# A nanobody against a DUF1905 domain-containing protein

The target is a DUF1905 domain-containing protein from Nocardioides.

Target sequence: MESAAAGGEPDGGGTWEFEAEPWPYETGSWVFVTLPEDVDEEVRLLSGPRRGFGSVRVEVSCGSSTWSTSVFPSADGFVLPLKAAVRRAELLEVGSPARFTLRLL

Starting nanobody, numbered sequentially along the chain: QVQLVESGGGLVQAGGSLRLSCAASGRTSDIFIMGWFRQAPGKERESVAAINLPLGRTHYADSVKGRFTISRDNSKNTVYLQMNSLKPEDTAVYYCAADVGARGVEVSDYDYWGQGTQVTVSS

Backbone model:
Amino acid sequence: MESAAAGGEPDGGGTWEFEAEPWPYETGSWVFVTLPEDVDEEVRLLSGPRRGFGSVRVEVSCGSSTWSTSVFPSADGFVLPLKAAVRRAELLEVGSPARFTLRLL
Amino acid sequence: QVQLVESGGGLVQAGGSLRLSCAASGRTSDIFIMGWFRQAPGKERESVAAINLPLGRTHYADSVKGRFTISRDNSKNTVYLQMNSLKPEDTAVYYCAADVGARGVEVSDYDYWGQGTQVTVSS
């Protein structure tokens, strides 16, 4: 088996798997996860030119869901928004860690 | 669903100012980004300014940086576009738009659109 996929894959449309705990936006139906520091750093290094708001387009997988969105810069690193429909489909709860796969687009 | 209503357009002399307003109603808690776009005759609709409602971040097209300011009311149902130092090149129909998918600032990223308000800048 080709072992190039073991560990991190920082180049050529990098893909990361990580665990993160959803946290709430104060109002509205949006909840976020913060990318772990090592994933955040690699996304910064491997992403191309930033889009509006300094964001990076990504494909995200969690459980059986895969969707396209963006990660946005914040004081604590890139944050990934999770809208209510995704949270309902995957039973994501504030304070309960979940596993995500994130791929650069 | 979300409804967006623009107001504040009109005729102004070059160098003047206008303030556009966009009132949102309906399921406004689903809105992640609100933006202003414009379309001049014979041109593609283009991004002008946008604000990321949860995080408070703003984005401006290069052609309007330093002259236009996007802001939001504390009530969170209205965004504004303050347009200063207006030029004839700013003449266009201005549209308010809302993105519920957290995608970005491109025209194709927005789900809901207002009817538009005309801004005409005379030389």
């Amino acid at each position: 088996m080709e072992s190039a996929a073991a560990g991190g894959e920082p180049d050529g449309g990098g893909t990361w798997e990580f665990e993160a705990e959803p946290w709430p936006y104060e109002t509205g139906s949006w909840v976020f996860v913060t990318l772990p520091e090592d994933v955040d750093e690699e996304v910064r290094l491997l992403s191309g030119p930033r889009r509006g708001f300094g964001s990076v387009r990504v494909e995200v997988s969690c459980g059986s869901s895969t969707w396209s969105t963006s990660v946005f810069p914040s004081a604590d690193g890139f944050v990934l928004p999770l809208k209510a429909a995704v949270r309902r489909a995957e039973l994501l709860e504030v304070g309960s860690p979940a596993r995500f796969t994130l791929r650069l687009l | 669903q979300v409804q967006l209503v623009e107001s504040g357009g009109g005729l102004v002399q070059a160098g003047g100012s206008l303030r556009l307003s966009c009132a949102a109603s309906g399921r406004t808690s689903d809105i992640f980004i609100m933006g202003w776009f414009r379309q001049a005759p014979g041109k593609e609709r283009e991004s002008v300014a946008a604000i990321n409602l949860p995080l408070g971040r703003t984005h401006y097209a290069d052609s309007v940086k330093g002259r236009f300011t996007i802001s939001r009311d504390n009530s969170k149902n209205t965004v504004y576009l303050q347009m200063n130092s207006l030029k004839p090149e700013d003449t266009a129909v201005y549209y308010c738009a809302a993105d519920v998918g957290a995608r970005g600032v491109e025209v194709s990223d927005y789900d809901y659109w207002g009817q538009g308000t005309q801004v005409t800048v005379s030389s």

Every structure and binding outcome here is a computational prediction, and none comes from an assay.

## CDR2 and its surroundings

We begin with T58I in the binder's CDR2, where threonine only grazes target F53. The design ranks higher and becomes the incumbent, the one we build on. Isoleucine also just grazes that ring, so the contacts don't explain the gain.

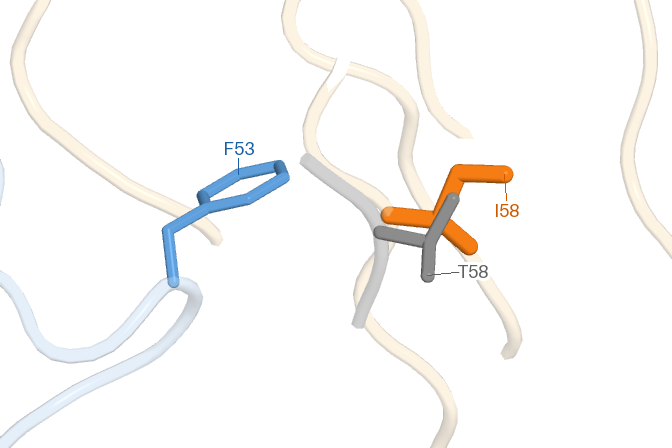
T58I beside target F53, with the old side chain in gray, the new one in orange and the target in blue. The close-ups each come from a single predicted structure, whose polar contacts are dashed; the discussion ignores those that don't recur across predictions.

Next we pair N52D with L55F. The binder's asparagine rests against target F53, and its leucine against target Y25, F32 and F72. The ranking hardly moves, and the incumbent stays. Aspartate keeps the asparagine's contact, while phenylalanine loses target F72. Both replacements could be neutral, or their effects could cancel.

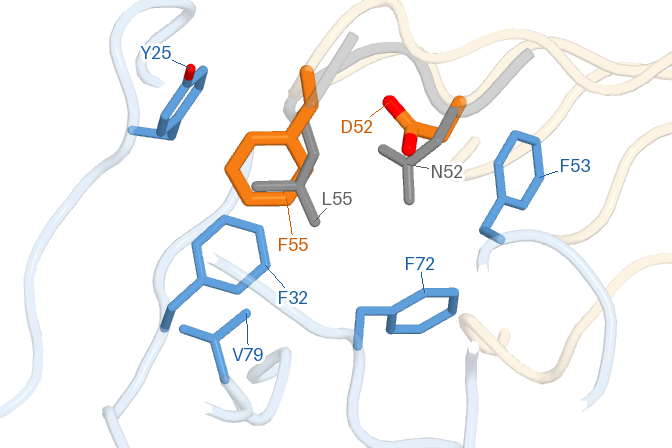
L55F and N52D among target Y25, F32, F53 and F72.

Now take P54N together with D109G in CDR3. The proline lies against target Y25, W30 and F32, with a backbone hydrogen bond to Y25, and the aspartate forms a salt bridge with target R57. This design ranks far lower. Of those contacts, only the one with target W30 survives. Binder R103 also settles against target R57 and loses its backbone bond to target S70. Any of these losses could matter, and we can't divide the blame.

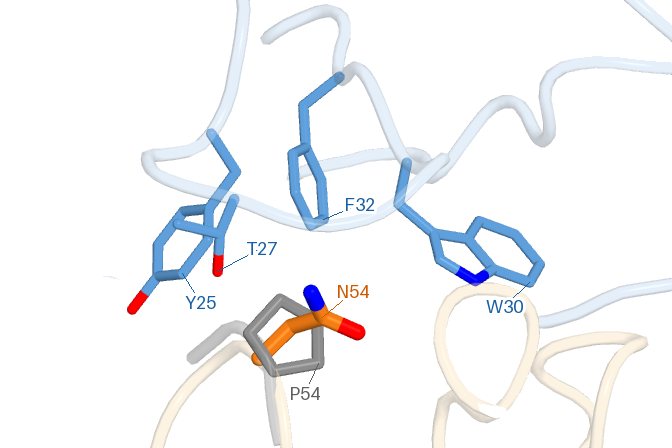
P54N with target Y25, T27, W30 and F32.

What about L55I alone, replacing the leucine that touches target Y25, F32 and F72? It ranks lower. Isoleucine keeps both phenylalanines but loses the tyrosine, perhaps because it branches closer to the backbone. The earlier design with phenylalanine here kept target Y25 and held its rank, which suggests that this contact counts.

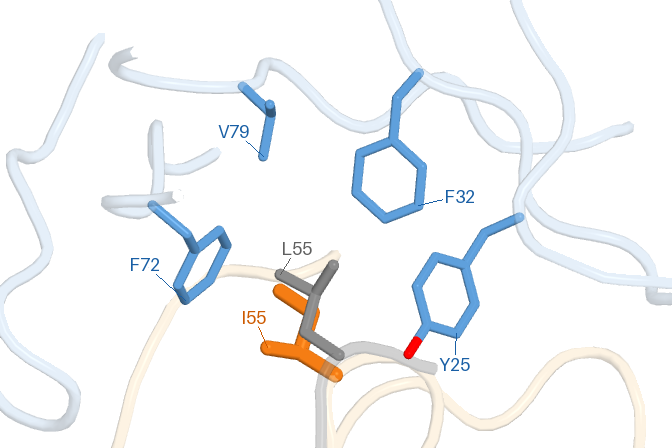
L55I with target Y25, F32, F72 and V79.

## CDR1 and the target's aromatic rings

D30N removes the charge from a binder residue that only brushes target W30. The design comes out lower in the ranking. Asparagine actually makes a backbone hydrogen bond to that tryptophan, so the contacts leave the drop unexplained.

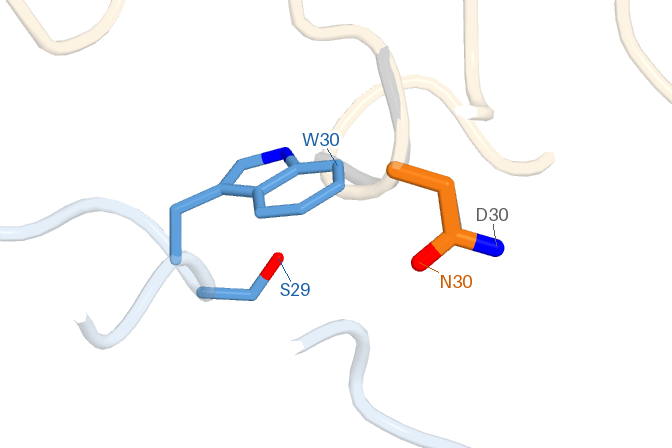
D30N near target S29 and W30.

With I33Y, we replace a binder isoleucine that leans on target F53 and F72. The result ranks far lower. Tyrosine touches the same rings, but binder R103 now sits near target R57, positive charge against positive charge. The larger side chain may fit poorly and shift the neighboring loops.

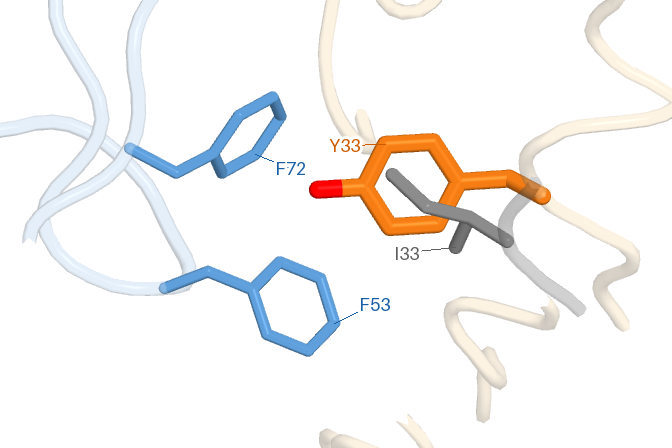
I33Y against target F53 and F72.

## The charged residues of CDR3

D109E lengthens the binder side chain that forms the salt bridge with target R57. This ranks far lower than the incumbent. Yet glutamate keeps the bridge and adds another to target R51, while binder R103 comes to lie against target R57. The longer reach may pull the charged groups into a less favorable arrangement, though the contacts alone don't account for so large a fall.

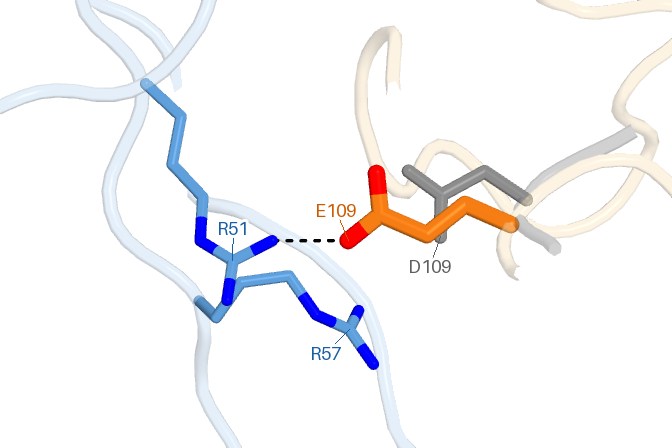
D109E with target R51 and R57.

Then comes R103Y, where the binder's arginine holds target S70 through a backbone hydrogen bond. The design ranks about the same, so we keep arginine. Tyrosine preserves the bond and adds contact with target S68 and T69. The backbone probably does the useful work here.

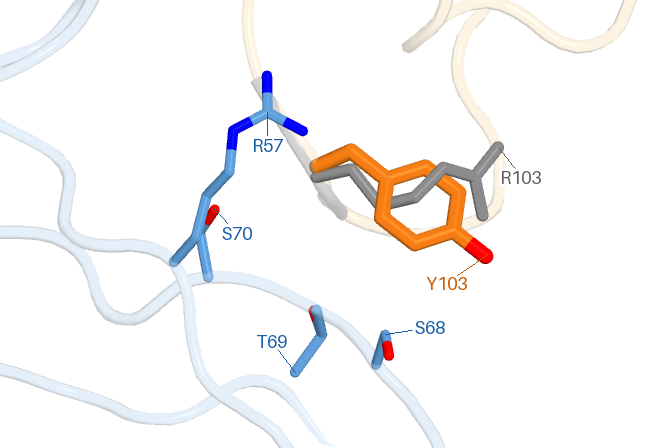
R103Y alongside target R57, S68, T69 and S70.

## Around target P73 and K83

Consider R57Y and G101N together. The binder's R57 sits against target F53, and its G101 makes a backbone hydrogen bond to target T69. The pair ranks higher, and both replacements join T58I in the incumbent.

Those contacts remain. Tyrosine also meets target P73 and hydrogen-bonds to its backbone, while asparagine bonds to target K83. Nearby, binder L53 picks up target W30, and binder A102 trades that tryptophan for target F72. The added hydrogen bonds plausibly help, but neither replacement can take the credit alone.

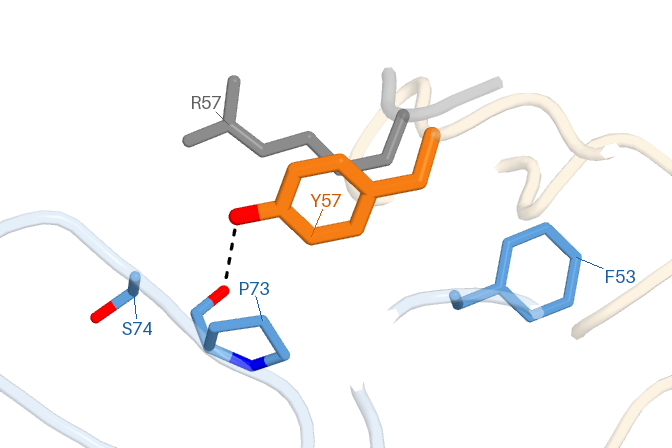
R57Y in the binder, with target F53, P73 and S74.

V100T puts a hydroxyl where the binder's valine just skims target K83. The ranking is essentially unchanged, and valine stays. Threonine makes only glancing contact with target W30 and K83, and binder L53 slips off target W30. This position seems too peripheral for so small a change to matter.

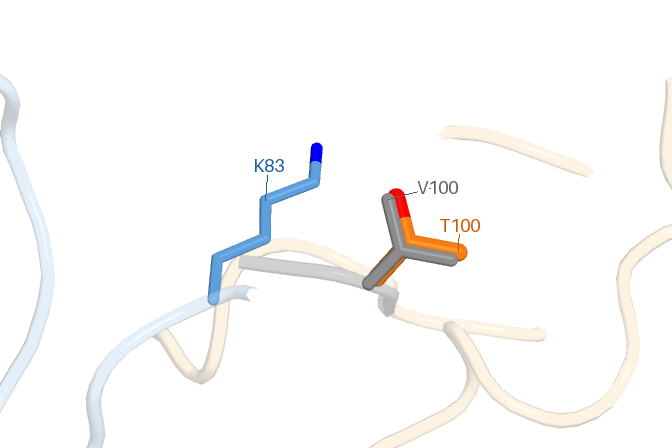
V100T near target K83.

Now we combine F32L with N101G. The binder's F32 nestles against target W30, P81 and K83, and its N101 bonds to target T69 and K83. The combination ranks far lower. Both positions lose target K83 while keeping their other partners, and binder R103 gains a backbone bond to target R57. Letting go of the lysine may be costly, as may losing an aromatic ring beside the tryptophan, but this design can't separate the two.

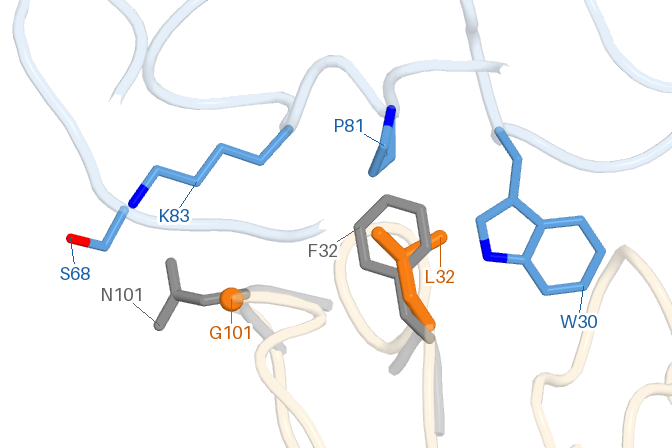
F32L and N101G in the binder, with target W30, P81 and K83.

Y57W enlarges the binder ring that touches target F53 and P73 and bonds to the proline's backbone. It ranks lower. Tryptophan spreads onto target F72 as well, but the hydrogen bond disappears, as does binder L53's contact with target W30. A well-placed hydroxyl appears to be worth more here than extra surface.

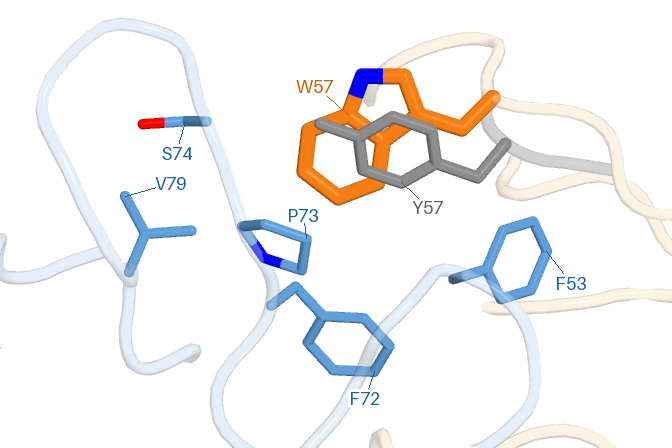
Y57W among target F53, F72 and P73.

## Opposite target R57

We return to the binder's salt bridge with target R57, this time with D109Y. The design ranks about level with the incumbent, so aspartate remains. Tyrosine lies against the arginine and hydrogen-bonds to it, while binder L53 loses target W30. A negative charge therefore looks dispensable. Given the glutamate result, how the side chain meets the arginine may matter more.

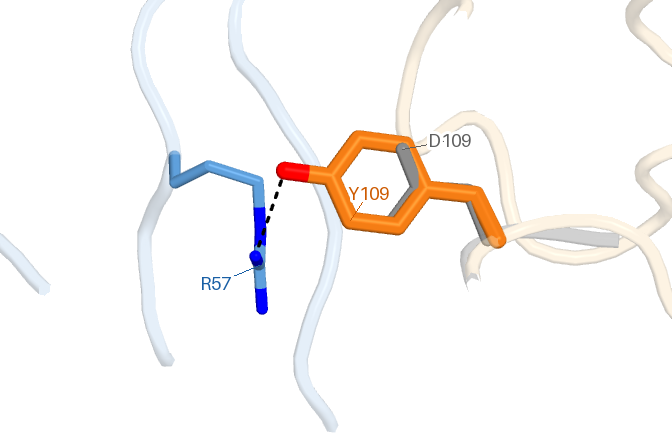
D109Y facing target R57.

## The target's phenylalanine cluster

I33P puts proline in place of the binder isoleucine that contacts target F53 and F72. This one ranks far lower. Proline reaches only target F53, and binder L53 again leaves target W30. Proline also constrains the backbone and removes its amide hydrogen. Since tyrosine fares badly too, this position probably depends on isoleucine's particular shape.

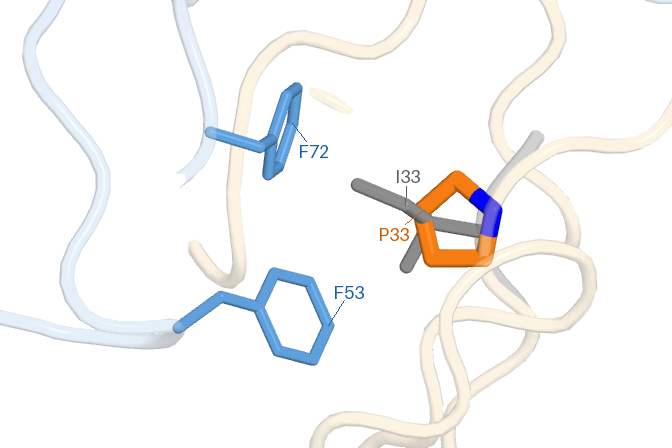
I33P beside target F53 and F72.

In N52F, we replace the binder asparagine that rests on target F53. The design ranks higher and takes over as the incumbent. Phenylalanine reaches target F32, F53 and F72 together. In exchange, binder I33 gives up target F72, and binder L55 gives up target F32 and F72. A central aromatic ring likely suits this nonpolar cluster better than asparagine or aspartate, each of which reaches only target F53.

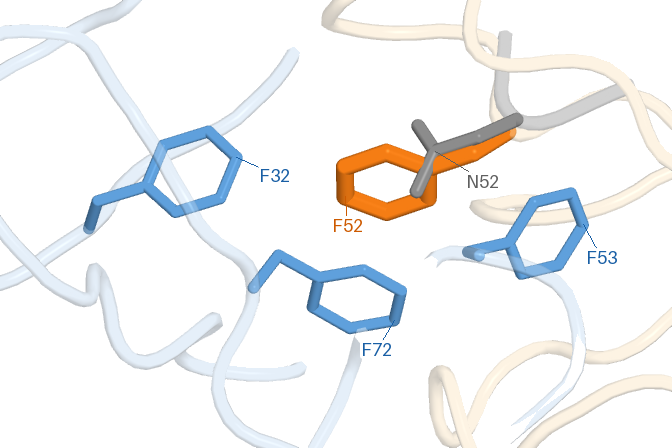
N52F among target F32, F53 and F72.

## CDR3 along the target's strand

Take N101W with A102Y. Both original binder residues make backbone bonds to target T69. The asparagine also touches and bonds to target K83, while the alanine pairs backbone to backbone with target S70 and tucks against target F72 and P81. The design ranks far lower.

Tyrosine keeps alanine's contacts. Tryptophan keeps the backbone bond and lies against target W67, K83 and V86, but makes no hydrogen bond to the lysine. Elsewhere, binder I33 regains target F72, and binder V100 gains a backbone bond to target K83. However, binder I31 loses its backbone bond to target W30, and binder F32 loses target K83. The combined bulk may be pushing CDR1 out of place.

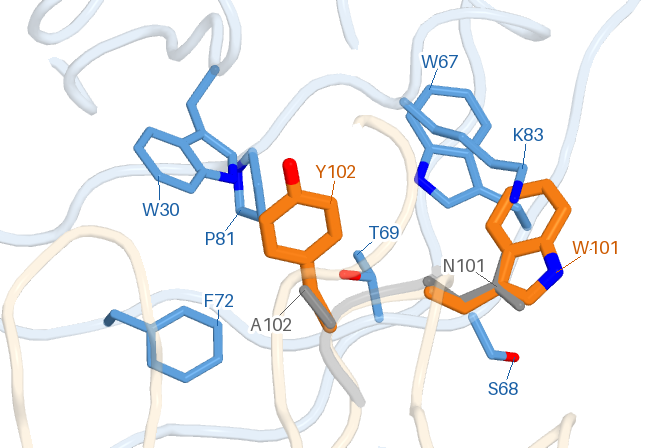
A102Y and N101W with target W30, W67, T69, F72, P81 and K83.

## The whole interface

The best design carries N52F, R57Y, T58I and G101N. It ranks far higher than the start, and its interface is predicted with confidence.

Final sequence: QVQLVESGGGLVQAGGSLRLSCAASGRTSDIFIMGWFRQAPGKERESVAAIFLPLGYIHYADSVKGRFTISRDNSKNTVYLQMNSLKPEDTAVYYCAADVNARGVEVSDYDYWGQGTQVTVSS

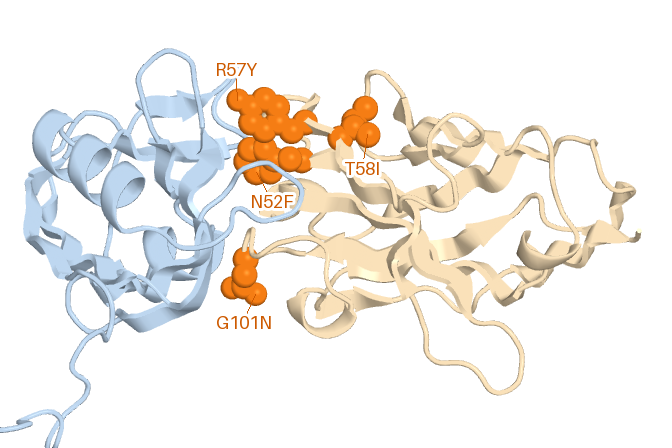
The final complex, with the target in pale blue, the binder in pale orange and the side chains that differ from the start as orange spheres.

So what does this target want? The predictions favor closely fitted cover for its aromatic rings. Binder F52 meets target F32, F53 and F72, while binder I33, A50, H59 and V105 gather around target F53. Binder P54 and L55 engage target Y25, and binder F32 spans target W30, P81 and K83. At binder position 57, the preference is for tyrosine, which supplies both a ring and a bond to the backbone of target P73.

In CDR3, the predictions favor backbone bonds from binder positions 101 to 103 to target T69 and S70, with a modest polar side chain at 101 reaching target K83 and a small one at 102. Either aspartate or tyrosine at binder position 109 can partner target R57.

On the binder, they argue against tyrosine or proline at 33, asparagine at 30, isoleucine at 55, tryptophan at 57 and glutamate at 109. They also disfavor the pairs P54N with D109G, F32L with N101G, and N101W with A102Y. Added bulk appears to improve predicted binding where it fits the aromatic surface and leaves the existing hydrogen bonds intact.